User: The target is a DUF86 domain-containing protein from Brevundimonas.

Target sequence: MSRRPVRALLQDIVDYGEEAVATVADLDGDAILAERFREHAVLRTVQIVGEASAQILQVRPQGIEGLALRDAAGLRNILVHGYAKARMDRVVIIVRRDVVALVNAAKAALATGEDYE

Starting minibinder sequence: MTLKEMDKKVDKIVKKLDKLEASDPEYKELHNALIDLYLDFLVDYGSEAAGGSALAIKVSAKISKAFLKTQKRLDKYEAELFKLGIPPN

Predicted structure:
Amino acid sequence: MSRRPVRALLQDIVDYGEEAVATVADLDGDAILAERFREHAVLRTVQIVGEASAQILQVRPQGIEGLALRDAAGLRNILVHGYAKARMDRVVIIVRRDVVALVNAAKAALATGEDYE
Amino acid sequence: MTLKEMDKKVDKIVKKLDKLEASDPEYKELHNALIDLYLDFLVDYGSEAAGGSALAIKVSAKISKAFLKTQKRLDKYEAELFKLGIPPN
């Protein structure tokens, strides 16, 4: 099994990014933290998005135009190494605004048909 | 906070951290301030780094590097406490 294609990583960004956005919905950080499964779902989906972003950057250090891949990878690093419940309200802001933008950009990149290898 | 102000704040935090041992309670407090600064950067300036702003890219890299370095030092210290049976704070 070779390395996952960039298009598969882009699809992961779309799928798990949409799940993160749906999980956050219109809730604030306290409402997310009130349900353990919701908290875990937000953390897991954002980590998957950030890991996919980091893997794309390993193949393409220049990234893909319009995709904030370094920011997503940075957020994953914070969640893996420096997560605290008090930070969830900023995570929610980033998901609602920046993960939405990343998902839309990833969909646009997938629509070009390019393999980005 | 502007990117220049954020850049200076990272330098001040790193300078203080360089003078402390990971066992100092202030070390963890400053590390937490660095995490919060990183999140604030992502909220306020993340898209500017993606858009190729040289200053945003520089600040992003500086904060990220400082965060990962100090997290590694804290992880090492906390692992040592665990081996000795001392509960973390």

All structures and binding changes here are computed predictions, unconfirmed by measurement.

Can you tell me if Ile35Tyr+Leu42Met makes this minibinder a weaker binder?

Model: Yes, a far weaker one by prediction. In the starting design, binder Ile35 rests against target Arg87, and binder Leu42 against target Asp71, Leu75 and Ile94. Both mutations lie in helix 2. The mutant cannot be placed reliably on the target, so its contacts are unknown, and the starting design remains the baseline.

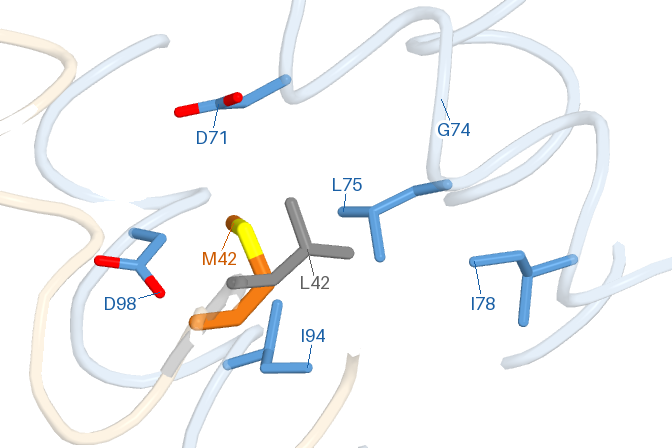
Leu42Met near target Asp71, Leu75 and Ile94, with the old side chain gray, the new one orange and target residues blue. In every panel, a dashed line is a polar contact in that particular model; the text counts only contacts that most of the models share.

User: Is Ile35Tyr alone an improvement over the baseline?

Model: No, it is a large predicted step backward, again without a trustworthy bound structure. Tyrosine may be too bulky for the space beside target Arg87. This mutation could account for the previous result, which leaves the effect of Leu42Met open.

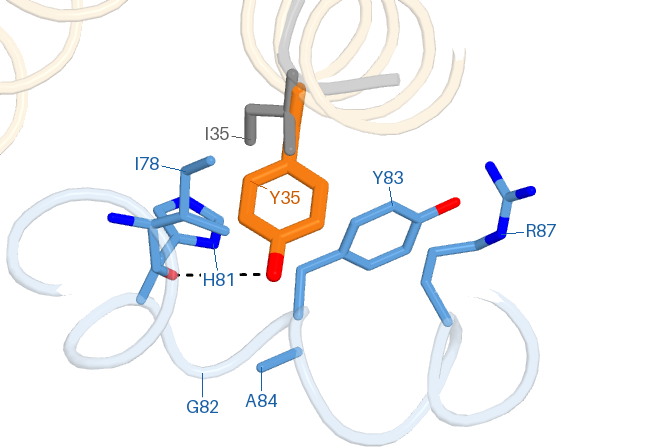
Ile35Tyr beside target Ile78, His81, Tyr83 and Arg87.

User: Is binding preserved in the Gln71Asn mutant?

Model: Yes, predicted binding is essentially preserved. Either amide at this helix 3 position touches target His81, so the shorter one seems sufficient. Binder Asn32 and Asp36 pick up target Tyr83, while binder Ile35 leaves target Arg87. The baseline keeps glutamine.

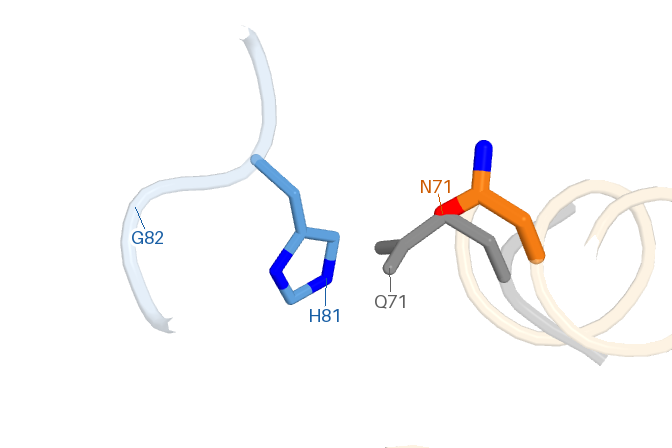
Gln71Asn beside target His81 and Gly82.

User: Does Asp36Glu+Leu39Ile tend to improve or spoil binding?

Model: It is predicted to spoil it badly. In helix 2, binder Asp36 forms salt bridges with target Arg87 and Arg90, and binder Leu39 nestles against those arginines and target Ile78. No dependable arrangement emerges for the mutant. Charge and hydrophobicity are conserved, so length or branching probably matters, though neither mutation can be singled out.

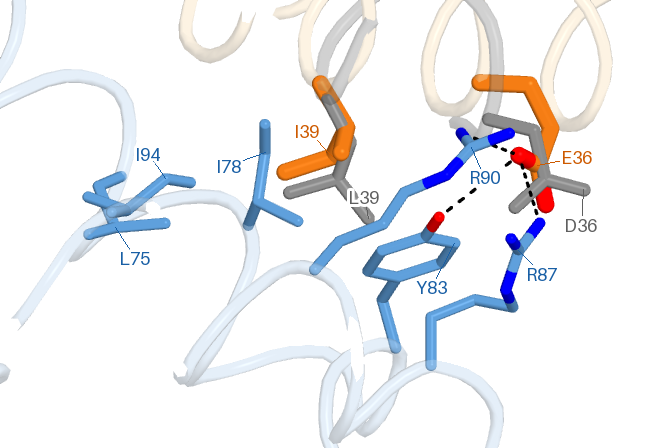
Asp36Glu+Leu39Ile among target Ile78, Arg87 and Arg90.

User: Does Phe41Tyr+Ser60Arg make it a weaker binder?

Model: Not weaker; it is predicted to be stronger, in fact, and becomes the baseline. Neither original residue contacts the target consistently. Binder Arg60, in helix 3, now forms a salt bridge with target Asp71 and leans on target Arg70 despite their like charges, while binder Tyr41, in helix 2, grazes target Asp71. Elsewhere, binder Asn32 and Asp36 gain target Tyr83, but binder Ile35 loses target Arg87 and binder Asp36 its bridge to target Arg90. The new charge pair may help, but the two mutations' contributions cannot be separated here.

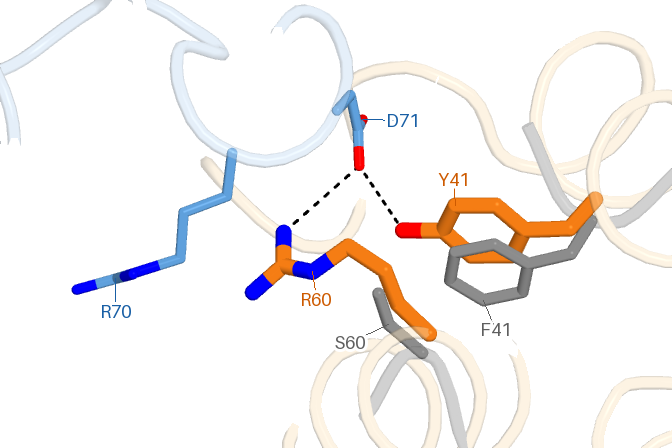
Phe41Tyr+Ser60Arg with target Arg70 and Asp71.

User: Is Asn32Trp+Val43Leu an improvement over that baseline?

Model: No, it is a big step backward in the prediction. Both helix 2 positions keep their partners: target Tyr83 for residue 32, and target Arg90, Ile93, Ile94 and Arg97 for residue 43. Binder Asp36 regains its bridge to target Arg90, while binder Asp40 loses one to target Arg87. The larger side chains may fit poorly, but the contacts do not explain so large a loss.

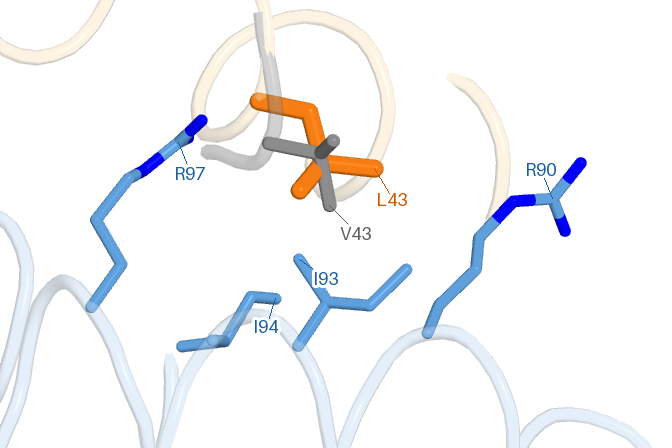
Val43Leu facing target Arg90, Ile93, Ile94 and Arg97.

User: Is binding preserved with Leu39Glu?

Model: No, predicted binding is sharply reduced. Binder Leu39 sits among target Ile78, Arg87 and Arg90, and the mutant has no reliable placement. Glutamate might seem suited to two arginines, but this spot probably needs a nonpolar group against the isoleucine and the arginines' hydrocarbon stems.

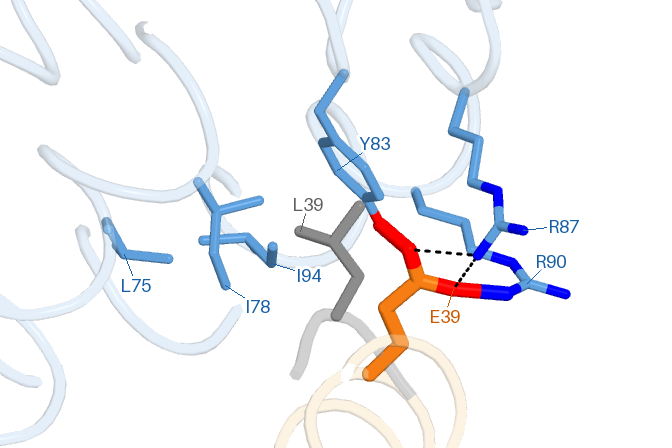
Leu39Glu amid target Ile78, Arg87 and Arg90.

User: Would Ser64Met tend to improve binding or spoil it?

Model: It is expected to improve it, and it joins the baseline. The helix 3 serine has no lasting contact, whereas methionine reaches target Gly74. Glycine has no side chain, so it plausibly leaves a hollow that a flexible nonpolar group can fill. Binder Ile35 also gains target Ala84, while binder Asp40 loses its bridge to target Arg87.

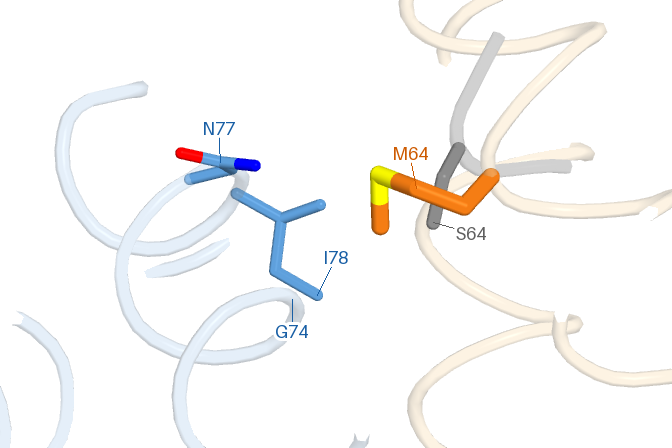
Ser64Met opposite target Gly74, Asn77 and Ile78.

User: I wonder whether Asp40Pro makes this a weaker binder.

Model: Yes, it is modelled as weaker. Binder Asp40 forms a salt bridge with target Arg90, which proline can only lie against. Proline also lacks the backbone hydrogen that a helix uses for bonding, so it may distort helix 2. Nearby contacts do shift, with binder His31 taking over target Tyr83 contacts as binder Asn32 and Asp36 give some up.

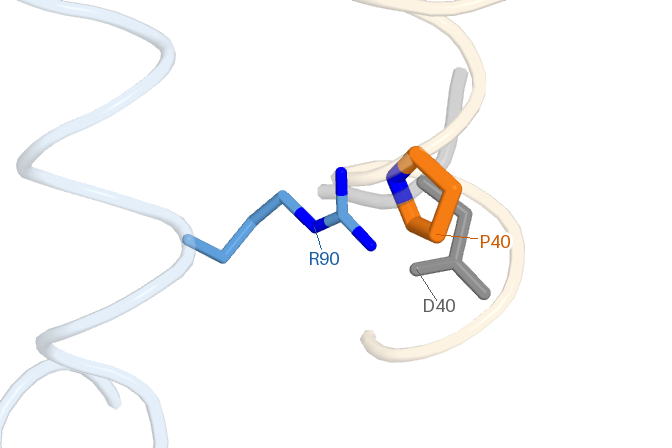
Asp40Pro next to target Arg90.

User: Does Phe67Leu improve on the baseline?

Model: No, it is a predicted step backward. From helix 3, binder Phe67 spans target Asn77, Ile78 and His81, whereas leucine only brushes Ile78. Binder Met64 and Leu68 pick up target Asn77, but apparently cannot make up for the broad aromatic ring.

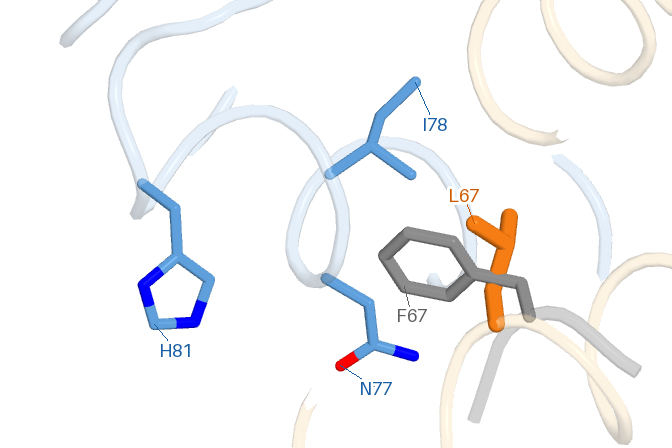
Phe67Leu alongside target Asn77, Ile78 and His81.

User: Does the Arg60Tyr mutant preserve binding?

Model: No, computed binding falls steeply. Binder Arg60 contacts target Arg70 and pairs with target Asp71. Tyrosine stays against Arg70 and hydrogen bonds to its backbone, but gives up the salt bridge. Binder Asn32 and Ile35 also lose target Tyr83. These losses seem to outweigh any relief from having two positive charges close together.

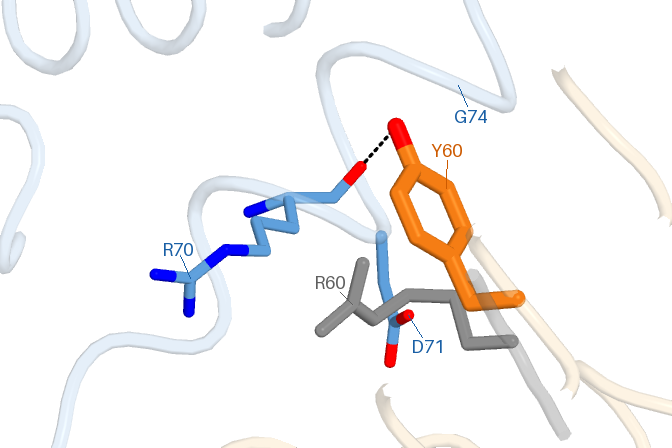
Arg60Tyr near target Arg70, Asp71 and Gly74.

User: Could you tell me whether Val43Tyr improves or spoils binding?

Model: It tends to spoil it, according to the prediction. Binder Val43 fits against target Arg90, Ile93 and Ile94. Of these, tyrosine keeps only Ile93, although the backbone hydrogen bond to target Arg97 survives. The ring is probably too large to settle where valine does.

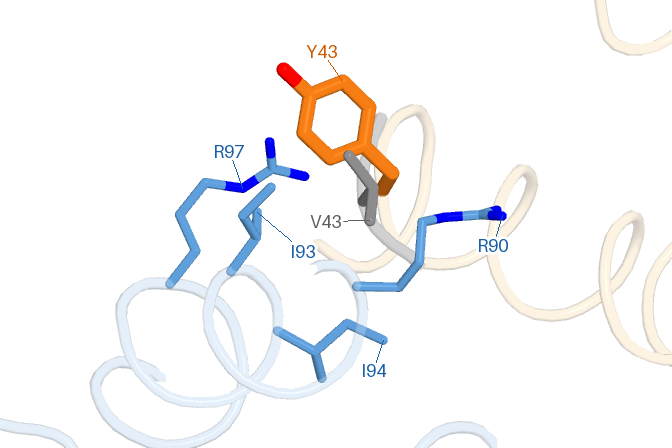
Val43Tyr with target Arg90, Ile93, Ile94 and Arg97.

User: Is the binder weaker with Ser47Gly?

Model: No, it is actually predicted to be stronger, and the mutation is carried forward. Both residues make a backbone hydrogen bond from this loop to target Asp71, and binder Tyr41 loses a hydrogen bond to that aspartate, so the contacts do not explain the gain. Glycine may let the loop adopt a less strained shape.

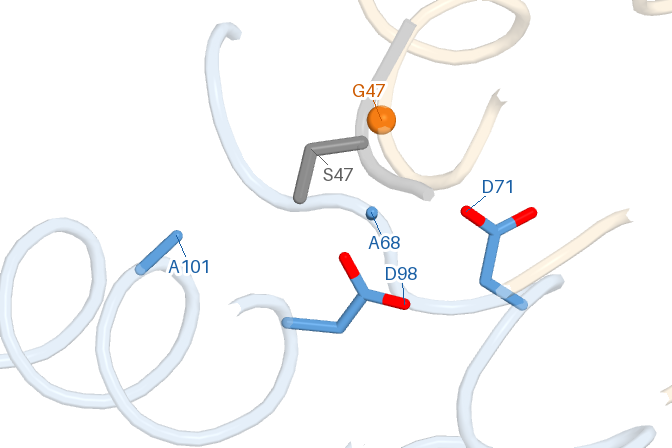
Ser47Gly near target Ala68, Asp71 and Asp98.

User: Is Pro88Asn an improvement over the baseline?

Model: No, it is predicted to be on par. Neither residue engages the target steadily from this loop near the binder's end, which probably explains the indifference. Proline stays.

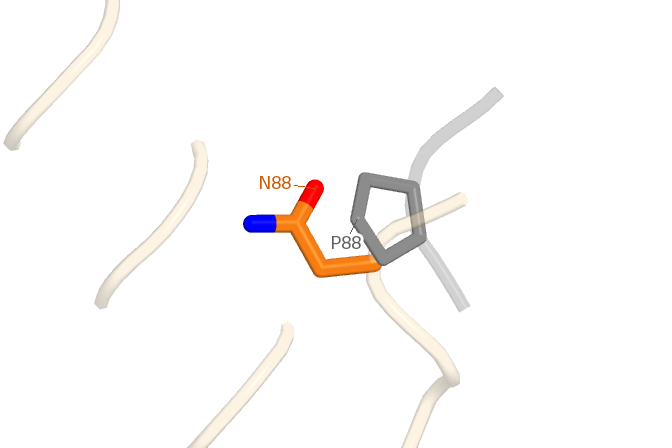
Pro88Asn, with no target residue close enough to draw.

User: Is binding preserved in the Tyr41Lys mutant?

Model: No, it is predicted to be greatly reduced. Binder Tyr41 only skims target Asp71, and lysine finds no consistent partner. Farther along helix 2, binder Asn32 loses target Tyr83, and binder Ile35 trades target His81 and Ala84 for Arg87. The ring may therefore help position the helix.

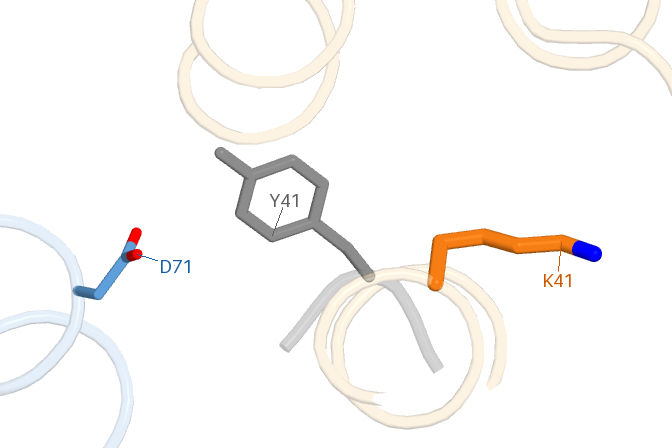
Tyr41Lys beside target Asp71.

User: And does Tyr41Arg tend to improve or spoil binding?

Model: It spoils predicted binding severely. Arginine turns the glancing contact with target Asp71 into a salt bridge, yet binder Asn32 and Ile35 lose target Tyr83, and Ile35 also leaves target His81. Both positive replacements fare badly, suggesting that an added charge pair cannot substitute for the ring.

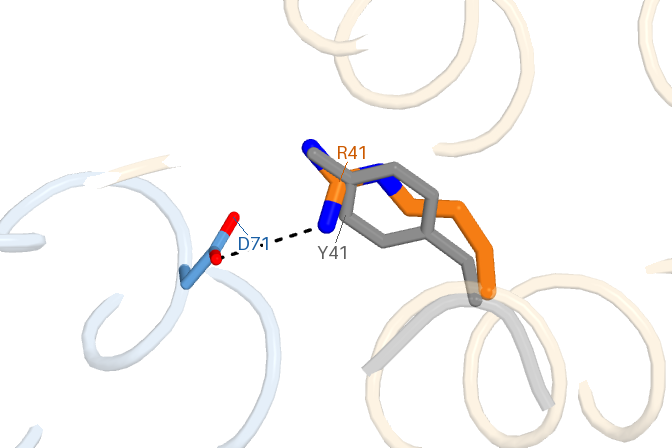
Tyr41Arg beside target Asp71.

User: Might Val43Trp make this a weaker binder?

Model: Yes, a much weaker one as modelled. Like tyrosine, tryptophan retains target Ile93 and the backbone bond to target Arg97 but loses valine's contacts with target Arg90 and Ile94. This supports the inference that the site suits a compact side chain.

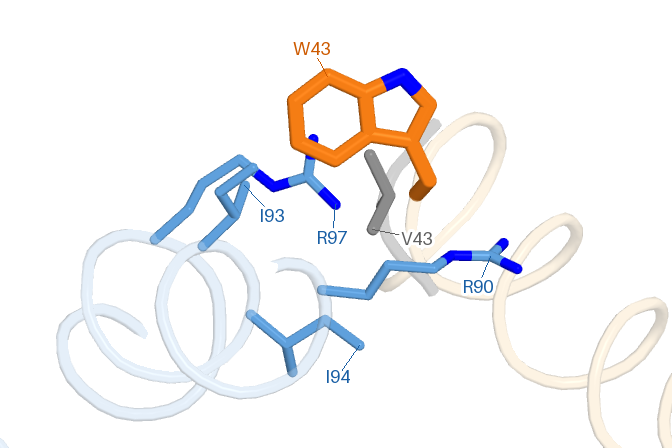
Val43Trp opposite target Arg90, Ile93, Ile94 and Arg97.

User: Is the Leu42Tyr mutant better than the baseline?

Model: No, it is computed to be a step backward. Tyrosine keeps leucine's contacts with target Asp71, Leu75, Ile94 and Arg97, and adds target Ala72 and Asp98. The contacts alone do not explain the decline; crowding or partial burial of the hydroxyl might.

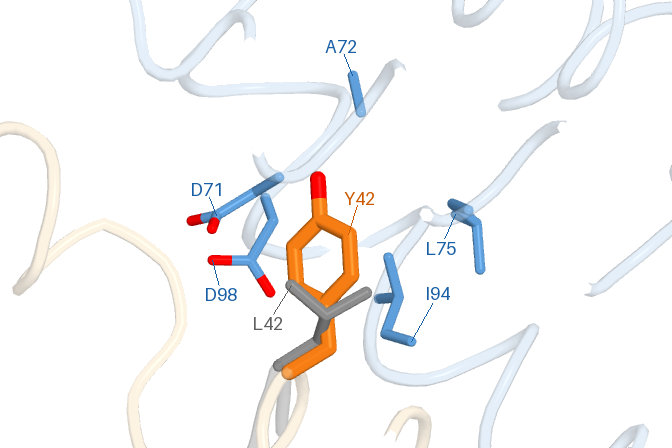
Leu42Tyr among target Asp71, Ala72, Leu75, Ile94 and Asp98.

User: Which design ranks highest overall?

Model: The one carrying Phe41Tyr+Ser47Gly+Ser60Arg+Ser64Met, which is predicted to bind far better than the starting design and has a confidently modelled interface.

Its sequence: MTLKEMDKKVDKIVKKLDKLEASDPEYKELHNALIDLYLDYLVDYGGEAAGGSALAIKVRAKIMKAFLKTQKRLDKYEAELFKLGIPPN

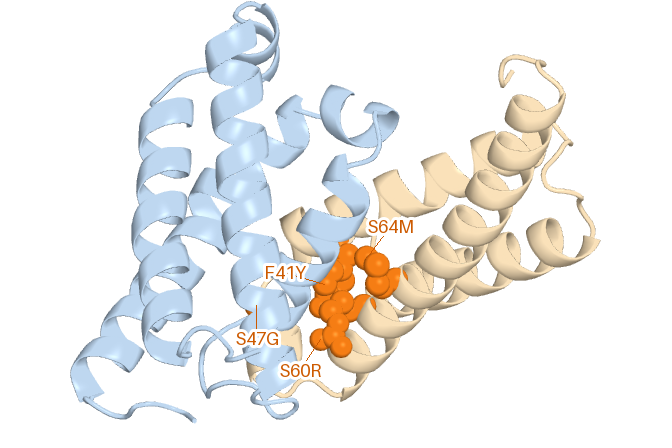
The whole complex, with the target pale blue, the binder pale orange and the Phe41Tyr+Ser47Gly+Ser60Arg+Ser64Met positions as orange spheres.

User: What does this target want from a binder?

Model: The predictions favor closely fitted nonpolar side chains along helix 2. Binder Ile35 and Leu39 cover the region around target Ile78, while binder Leu42 and Val43 together cover target Leu75, Ile93 and Ile94 and offer backbone hydrogen bonds to target Arg97. Binder Tyr38, never varied, lies over target Gly74 and Ile78. Alongside them, the acidic binder residues Asp36 and Asp40 complement the positive patch of target Arg87 and Arg90.

On helix 3, they favor arginine at binder position 60 near target Arg70 and Asp71, although its salt bridge is not evident in the final model. They also favor methionine at 64 over target Gly74 and phenylalanine at 67 against target Asn77 and Ile78. Elsewhere in the binder, an aromatic ring at 41 and glycine at 47 are preferred, while 71 and 88 tolerate asparagine.

They argue against large aromatics at binder positions 35, 42 and 43, negative charge at 39, proline at 40, positive charge at 41, tyrosine at 60 and leucine at 67. Extra contacts, even a salt bridge, do not guarantee stronger predicted binding when the side chain seems to suit its surroundings less well.